Engineer: The site on this HtaA domain-containing protein from Salinibacterium mixes aromatic rings with polar side chains and loop backbone. How does an 88-residue minibinder cover the rings while satisfying the polar groups?

The target: MSERTDATVSTPADTKLPGLIWGVKGSFVRYVSGTGGDVRVAEGAASVDGLLFFPLLDQSDFELATARGTIRFGGNVHFSGHFGALDLTLAEPWLESDERGAVISADTGVAGRVPLVALGGAETLLEGEHIVWAEVETRMLPDAAPLFNGVYGTGERFDALTLRVLAR

The starting binder: MRRRREAREIARRLAEKLRRIAEEASRVPLSSSELERMFAVLDFGFEVYNRFVEEGLLSEEDAREFYEILMEALRVLFRKYIREEYRQ

Predicted starting complex, target first:
Amino acid sequence: MSERTDATVSTPADTKLPGLIWGVKGSFVRYVSGTGGDVRVAEGAASVDGLLFFPLLDQSDFELATARGTIRFGGNVHFSGHFGALDLTLAEPWLESDERGAVISADTGVAGRVPLVALGGAETLLEGEHIVWAEVETRMLPDAAPLFNGVYGTGERFDALTLRVLAR
Amino acid sequence: MRRRREAREIARRLAEKLRRIAEEASRVPLSSSELERMFAVLDFGFEVYNRFVEEGLLSEEDAREFYEILMEALRVLFRKYIREEYRQ
Repeated sequence: MSERTDATVSTPADTKLPGLIWGVKGSFVRYVSGTGGDVRVAEGAASVDGLLFFPLLDQSDFELATARGTIRFGGNVHFSGHFGALDLTLAEPWLESDERGAVISADTGVAGRVPLVALGGAETLLEGEHIVWAEVETRMLPDAAPLFNGVYGTGERFDALTLRVLAR
Repeated sequence: MRRRREAREIARRLAEKLRRIAEEASRVPLSSSELERMFAVLDFGFEVYNRFVEEGLLSEEDAREFYEILMEALRVLFRKYIREEYRQ
């Protein structure tokens, strides 16, 4: 009889589950909450203390040795406010990496898939069966500006994010 | 006097008020209570706009014009809020 490893039950934003952990932009989230708006999660996404979790769906198009290709995460997060004038969906974020660098894009509904942020460099860490890139710097890409009503400029630093994927 | 004419006039006056609010917020320091009141006027504007559109009281062109004014005011107040350019 094998002993169960002490994998504690934890919040939906548990770093032990493969996925993307990201606060997006703290000032935006505070604005939504502070002006009477709402944040709702679906399709496996979770929200705890301003951090969002998007579960890993597929990494078969990502080559670990080169850090190139696409990693697909799931989940749907919806920000709303101002009688519908604030209406932002971020769904199924993808990491897309090539020789020019890596970005996170998301399905935003009406505007389609939009590249949101460019990722900075990060140290690759091995944690058991997972590869982790922690606290990866992000900067907003120009196509994302309309999603935030033009309040943030291109290159604005967004929240750092953490990626956890399968080592295999 | 027709309901559409009345709605257009109400929307025009509200849009002018919101335009002035956005201009004031862009140029002068605000207290927190002033910013809160400006958001309340803005939200009232969106509520009225939504009702007029739902009831068919605005032409497509007028609706687009008024929505753009509401969104510009939102942008200014949003920016003021996140940059904490107001006093308590």

Analyst: All structures and outcomes here are computed by a model, not measured. The binder's second helix lies against target His82, Phe83 and Ala85. Its third spans the helical patch around target Tyr31 and the loop from Asn149 to Tyr152. The starting design is our baseline, and each mutant is compared with the best design so far.

Engineer: What happens with F46S and R75W? Binder Phe46 rests on target His82 and Ala85, while Arg75 lies against target Asn149 and hydrogen-bonds to it, backbone included.

Analyst: The modelled interface deteriorates sharply, and no reliable pose emerges. Serine probably leaves the histidine poorly covered, and rigid tryptophan is unlikely to reproduce arginine's hydrogen bonds. Either could be responsible.

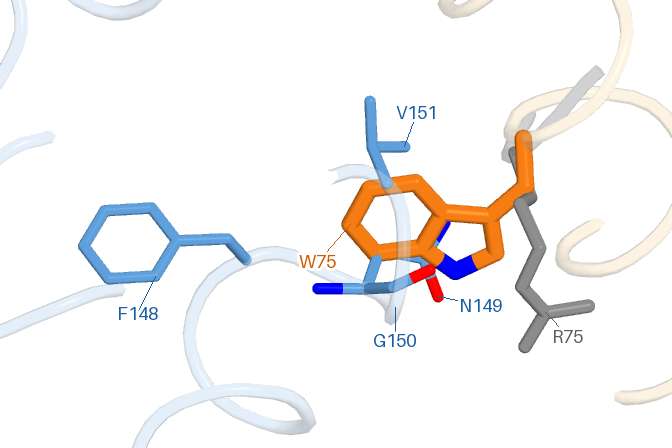
R75W overlaid on the earlier pose near target Phe148 to Val151, with the old side chain gray, the new one orange and target residues blue. Throughout, dashed lines are the polar contacts of just the one model drawn; only those that persist from model to model count as bonds in the text.

Engineer: And E47N with I82S? Binder Glu47 leans on target Phe83, and Ile82 on target Ser27 and Tyr152.

Analyst: This mutant is far less likely to bind, by the model, which cannot place it confidently. Both substitutions remove carbon that lay against an aromatic ring, so lost nonpolar contact is a plausible cause.

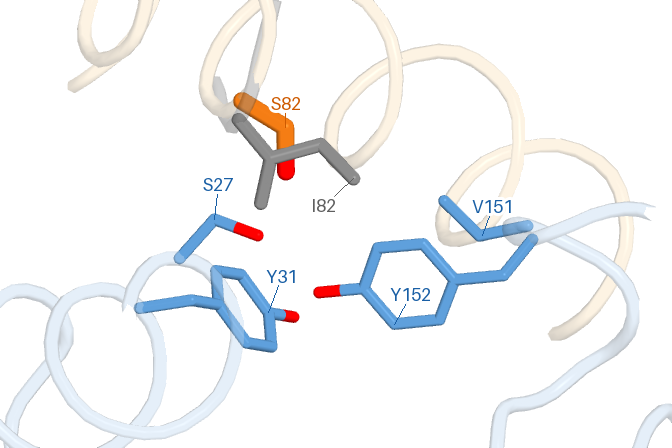
I82S overlaid on the earlier pose, with target Ser27, Tyr31, Val151 and Tyr152.

Engineer: Take L74M and E85D. Binder Leu74 touches target His82, and Glu85 has no lasting partner.

Analyst: The modelled interface improves, and this mutant becomes the baseline. Met74 keeps His82 and also reaches target Asn149, while binder Arg79 gains a hydrogen bond to the backbone of target Gly150. Asp85 still has no steady contact. Methionine's longer, flexible chain may bridge the two loops, though its effect is not isolated.

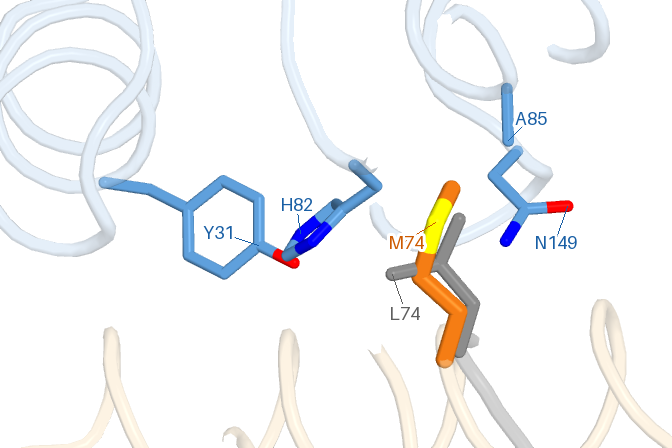
L74M among target Tyr31, His82, Ala85 and Asn149.

Engineer: What about L42Q and D43P? Binder Leu42 only grazes target His82, whereas Asp43 hydrogen-bonds to that histidine and sits against Phe83.

Analyst: The modelled interface deteriorates severely, leaving the pose uncertain. Proline cannot make aspartate's side-chain hydrogen bond and tends to break helices. Losing leucine could also disturb the binder's own packing.

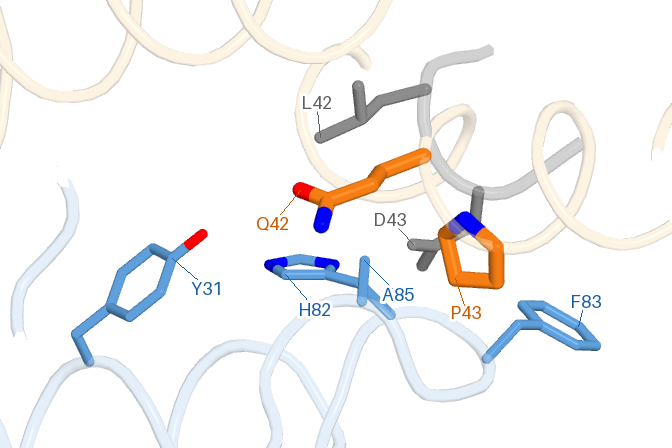
D43P and L42Q overlaid on the earlier pose, with target Tyr31, His82, Phe83 and Ala85.

Engineer: Suppose those same residues beside target His82 become L42Y and D43E.

Analyst: By the model, binding is much less likely, and no dependable pose appears. Glutamate keeps the charge, but its extra methylene may misplace the carboxylate relative to the histidine. The bulky tyrosine could equally be the trouble.

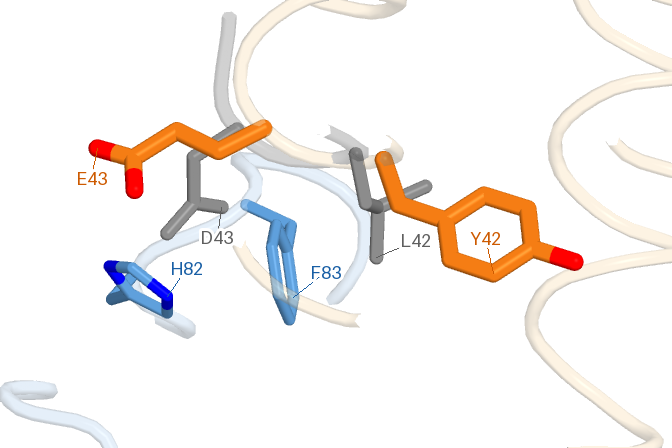
D43E and L42Y beside target His82 and Phe83.

Engineer: How do N50D and I82R fare? Binder Asn50 hydrogen-bonds to the backbone of target Phe83, and Ile82 still meets target Ser27 and Tyr152.

Analyst: The modelled interface deteriorates greatly, with no settled placement. If Asn50 donates to a backbone carbonyl, aspartate cannot stand in for it. Arginine, meanwhile, brings a long, charged chain where a compact hydrophobic one sat.

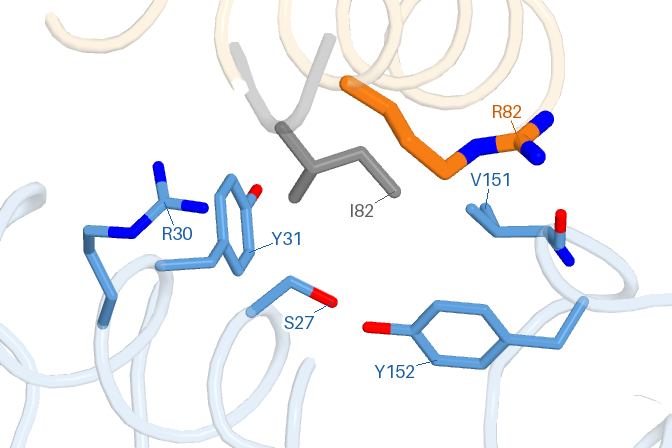
I82R overlaid on the earlier pose, with target Ser27, Arg30, Tyr31, Val151 and Tyr152.

Engineer: Consider D43G and E84R. Binder Asp43 contacts target His82 and Phe83, while Glu84 just brushes target Arg30.

Analyst: This pair is far less likely to bind, by the model, and yields no trustworthy pose. Glycine removes the hydrogen-bonding side chain and loosens helices, and Arg84 may repel Arg30. Together with the proline and glutamate mutants, this suggests aspartate suits position 43, though each carries a second substitution.

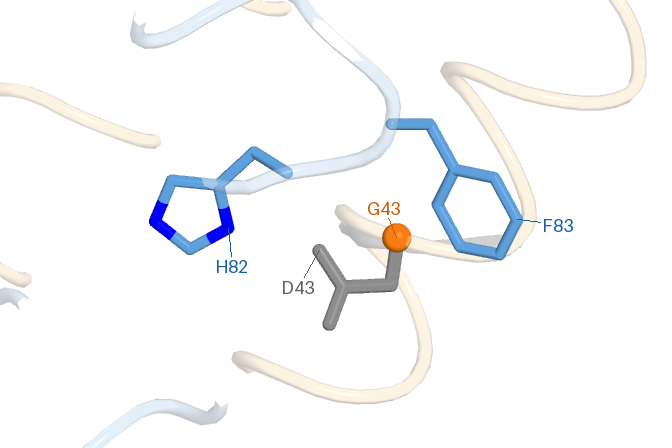
D43G overlaid on the earlier pose, with target His82 and Phe83.

Engineer: What of N50M and M71N? Binder Asn50 has its bond to the target Phe83 backbone, and Met71 uses its own backbone to hydrogen-bond to target Asn149.

Analyst: The modelled interface deteriorates. Asn71 still hydrogen-bonds to Asn149, but Met50 makes only glancing contact with Phe83. The missing hydrogen bond at position 50 is a likely cost, since methionine has no side-chain donor, although the other substitution may contribute.

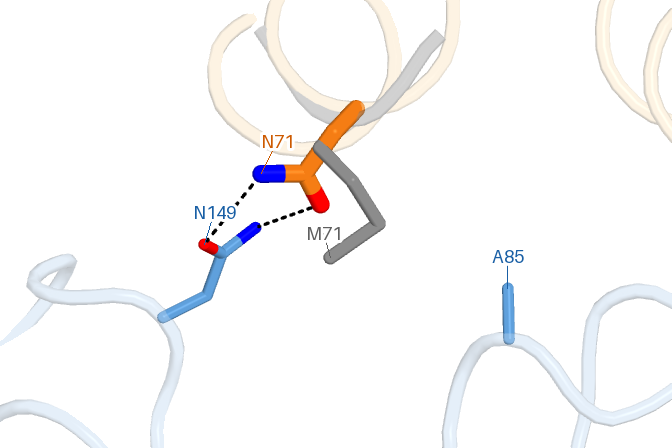
M71N near target Ala85 and Asn149.

Engineer: Now I82V and Y86E. Binder Ile82 lies on target Ser27 and Tyr152, and Tyr86 has no consistent target contact.

Analyst: Here the modelled interface improves substantially, so both substitutions join the baseline. Val82 keeps those neighbours and adds target Val151. Binder Phe78 gains contact with target Asn149 and Asp85 with target Arg30, while Arg75 loses its bond to the Asn149 backbone.

Valine is hydrophobic like isoleucine but smaller, which may let the helix settle closer. Glu86 lands near target Glu156, and that pairing of like charges offers no explanation for the gain. Neither substitution can take sole credit.

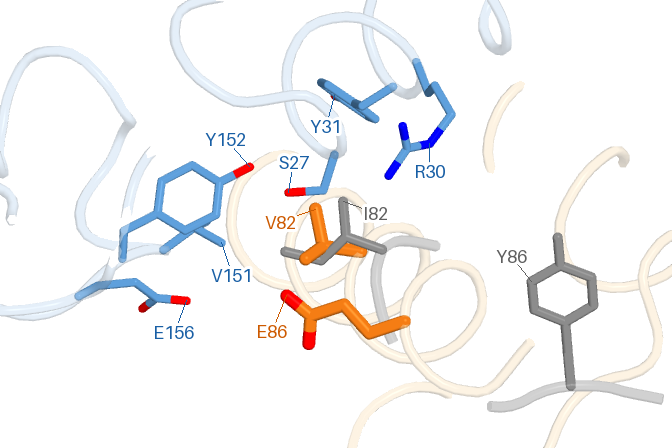
I82V and Y86E with target Ser27, Arg30, Tyr31, Val151, Tyr152 and Glu156.

Engineer: What do R3T and R79A do? Binder Arg3, in the first helix, has no steady target contact. Arg79 bonds to the backbone of target Gly150 and lies along Val151.

Analyst: The mutant is less likely to bind, by the model. Thr3 likewise has no partner, and Ala79 keeps Val151 without the hydrogen bond. Binder Phe78 also loses target Asn149. Binder Arg83 gains a bond to the Val151 backbone and a salt bridge with target Glu156, but these apparently do not make up for what Arg79 supplied.

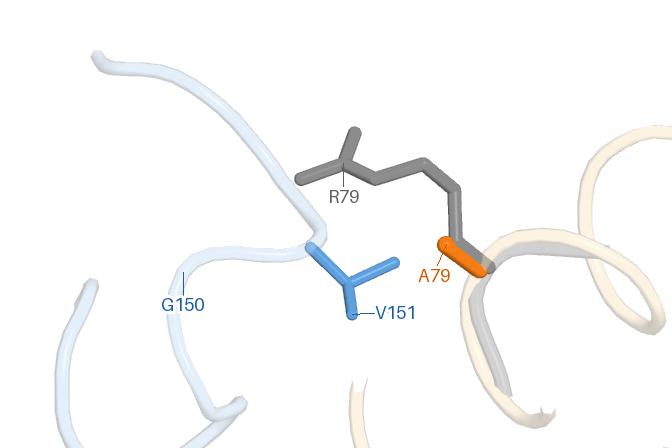
R79A beside target Gly150 and Val151.

Engineer: And F39S with E47V? Binder Phe39 nestles among target Tyr31, Thr35 and His82, while Glu47 rests on target Phe83.

Analyst: The modelled interface deteriorates. Val47 retains Phe83, but Ser39 hardly reaches even Thr35. The third helix rearranges its contacts too: binder Leu77 gains target Tyr31 and Asp85 gains Ser27, while Phe78 loses Asn149, Val82 loses Ser27 and Arg79 loses its Gly150 bond. Removing the ring that spanned the target's helix and loop is the likelier cause.

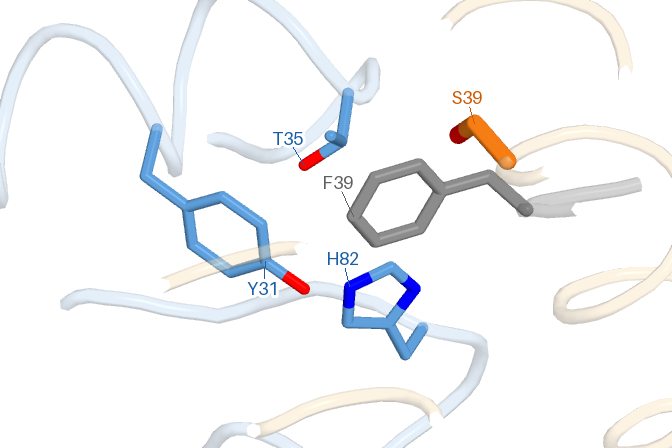
F39S with target Tyr31, Thr35 and His82.

Engineer: Take F46L and R75M. In this baseline, binder Phe46 covers target His82, Phe83 and Ala85, and Arg75 simply lies against target Asn149.

Analyst: By the model, binding becomes far less likely. Yet Leu46 and Met75 keep the same neighbours. Elsewhere, binder Phe78 loses target Asn149, Val82 trades Tyr152 for Tyr31, and Arg83 bonds to the Val151 backbone and pairs with Glu156. These shifts do not clearly explain so large a drop. Leucine may cover the aromatic loop less well than a flat ring, or arginine's polar tip may matter.

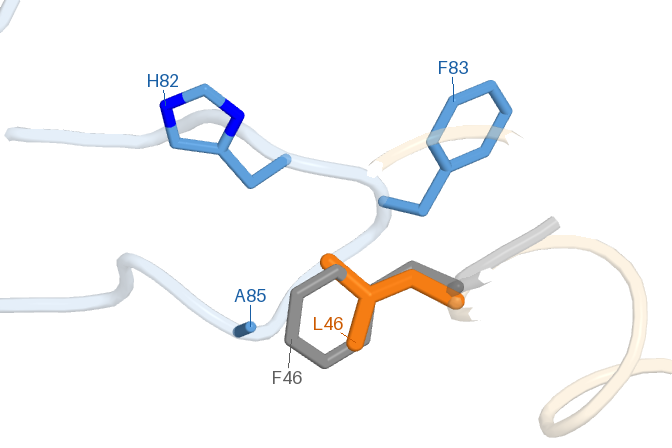
F46L against target His82, Phe83 and Ala85.

Engineer: What about L42M and F78D? Binder Leu42 skims target His82, and Phe78 sits among target Phe28, Tyr31, Phe148, Asn149 and Val151.

Analyst: The modelled interface deteriorates drastically, and the binder has no convincing pose. Aspartate would put a charge into a largely hydrophobic pocket while leaving much of it empty. That seems the main problem, though Met42 cannot be excluded.

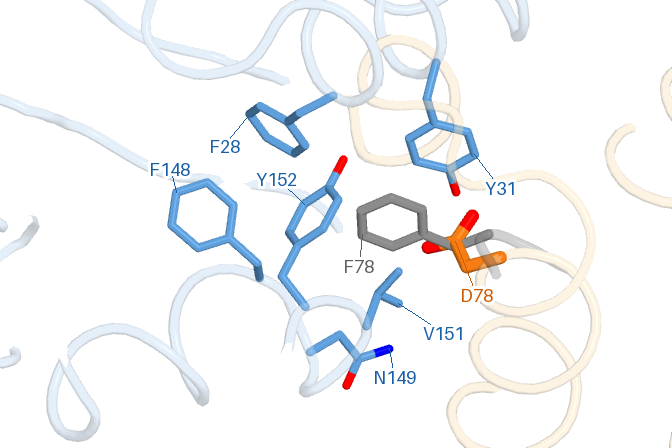
F78D overlaid on the earlier pose, with target Phe28, Tyr31, Phe148, Asn149, Val151 and Tyr152.

Engineer: Suppose we have Y81R and D85P. Binder Tyr81 lies on target Tyr31 and Thr35, and Asp85 now touches target Arg30 and forms a salt bridge with it.

Analyst: That mutant is much less likely to bind, by the model, with its placement unresolved. Arginine gives up the aromatic packing and adds positive charge near Arg30. Proline removes the salt bridge and may distort the helix. Both are plausible causes.

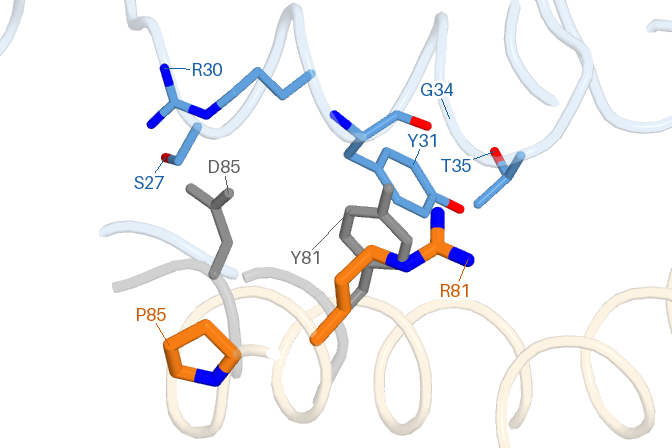
Y81R and D85P overlaid on the earlier pose, with target Ser27, Arg30, Tyr31, Gly34 and Thr35.

Engineer: How about L42I and E86M? Binder Leu42 is only just in touch with target His82, and Glu86 sits near the like charge of target Glu156.

Analyst: The modelled interface deteriorates markedly. Neither new residue holds a target contact, and relieving the apparent repulsion might have been expected to help, so the contacts do not explain this. Every mutant replacing Leu42 fares poorly, hinting at a role in the binder's fold, but each includes another substitution.

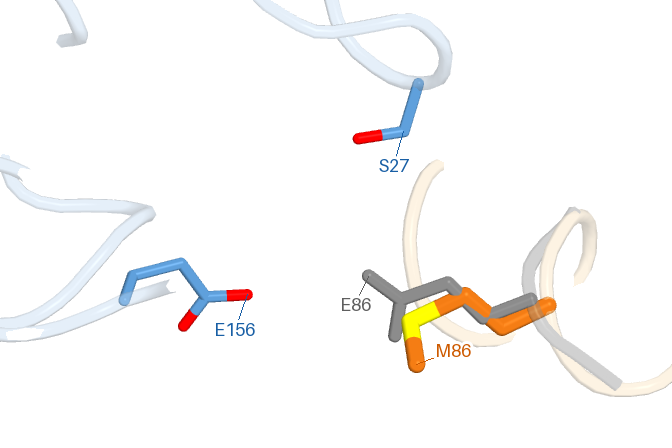
E86M with target Ser27 and Glu156.

Engineer: Which design comes out best overall?

Analyst: The one carrying L74M, I82V, E85D and Y86E. It has a confidently predicted interface and, by the model, is far more likely to bind than the start.

Its sequence: MRRRREAREIARRLAEKLRRIAEEASRVPLSSSELERMFAVLDFGFEVYNRFVEEGLLSEEDAREFYEILMEAMRVLFRKYVREDERQ

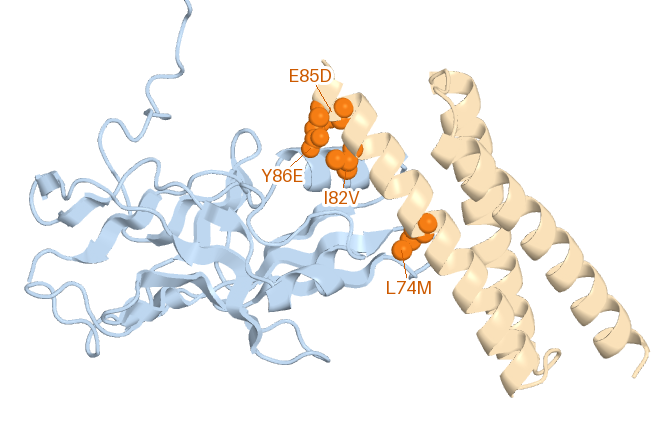
The final complex, with the target pale blue, the binder pale orange and side chains that differ from the start as orange spheres.

Engineer: So what does this target want from a binder?

Analyst: With the caution that all substitutions come in pairs, the predictions favor aromatic coverage: binder Phe78 in the pocket by target Phe28 and Phe148, Phe39 and Tyr81 against target Tyr31 and Thr35, and Phe46 on the His82 loop. They favor flexible Met74 on target His82 and compact, hydrophobic Val82 by target Val151 and Tyr152.

Around these, they favor well-matched polar groups: binder Asp43 for target His82, Asn50 for the Phe83 backbone, Arg79 for the Gly150 backbone and Asp85 for Arg30. Binder Leu42, Glu47, Arg75 and Glu86 are worth keeping, though the reasons are less clear. The predictions argue against shrinking the aromatic residues, putting charge at position 78, making position 82 polar, or introducing proline or glycine into the contacting helices.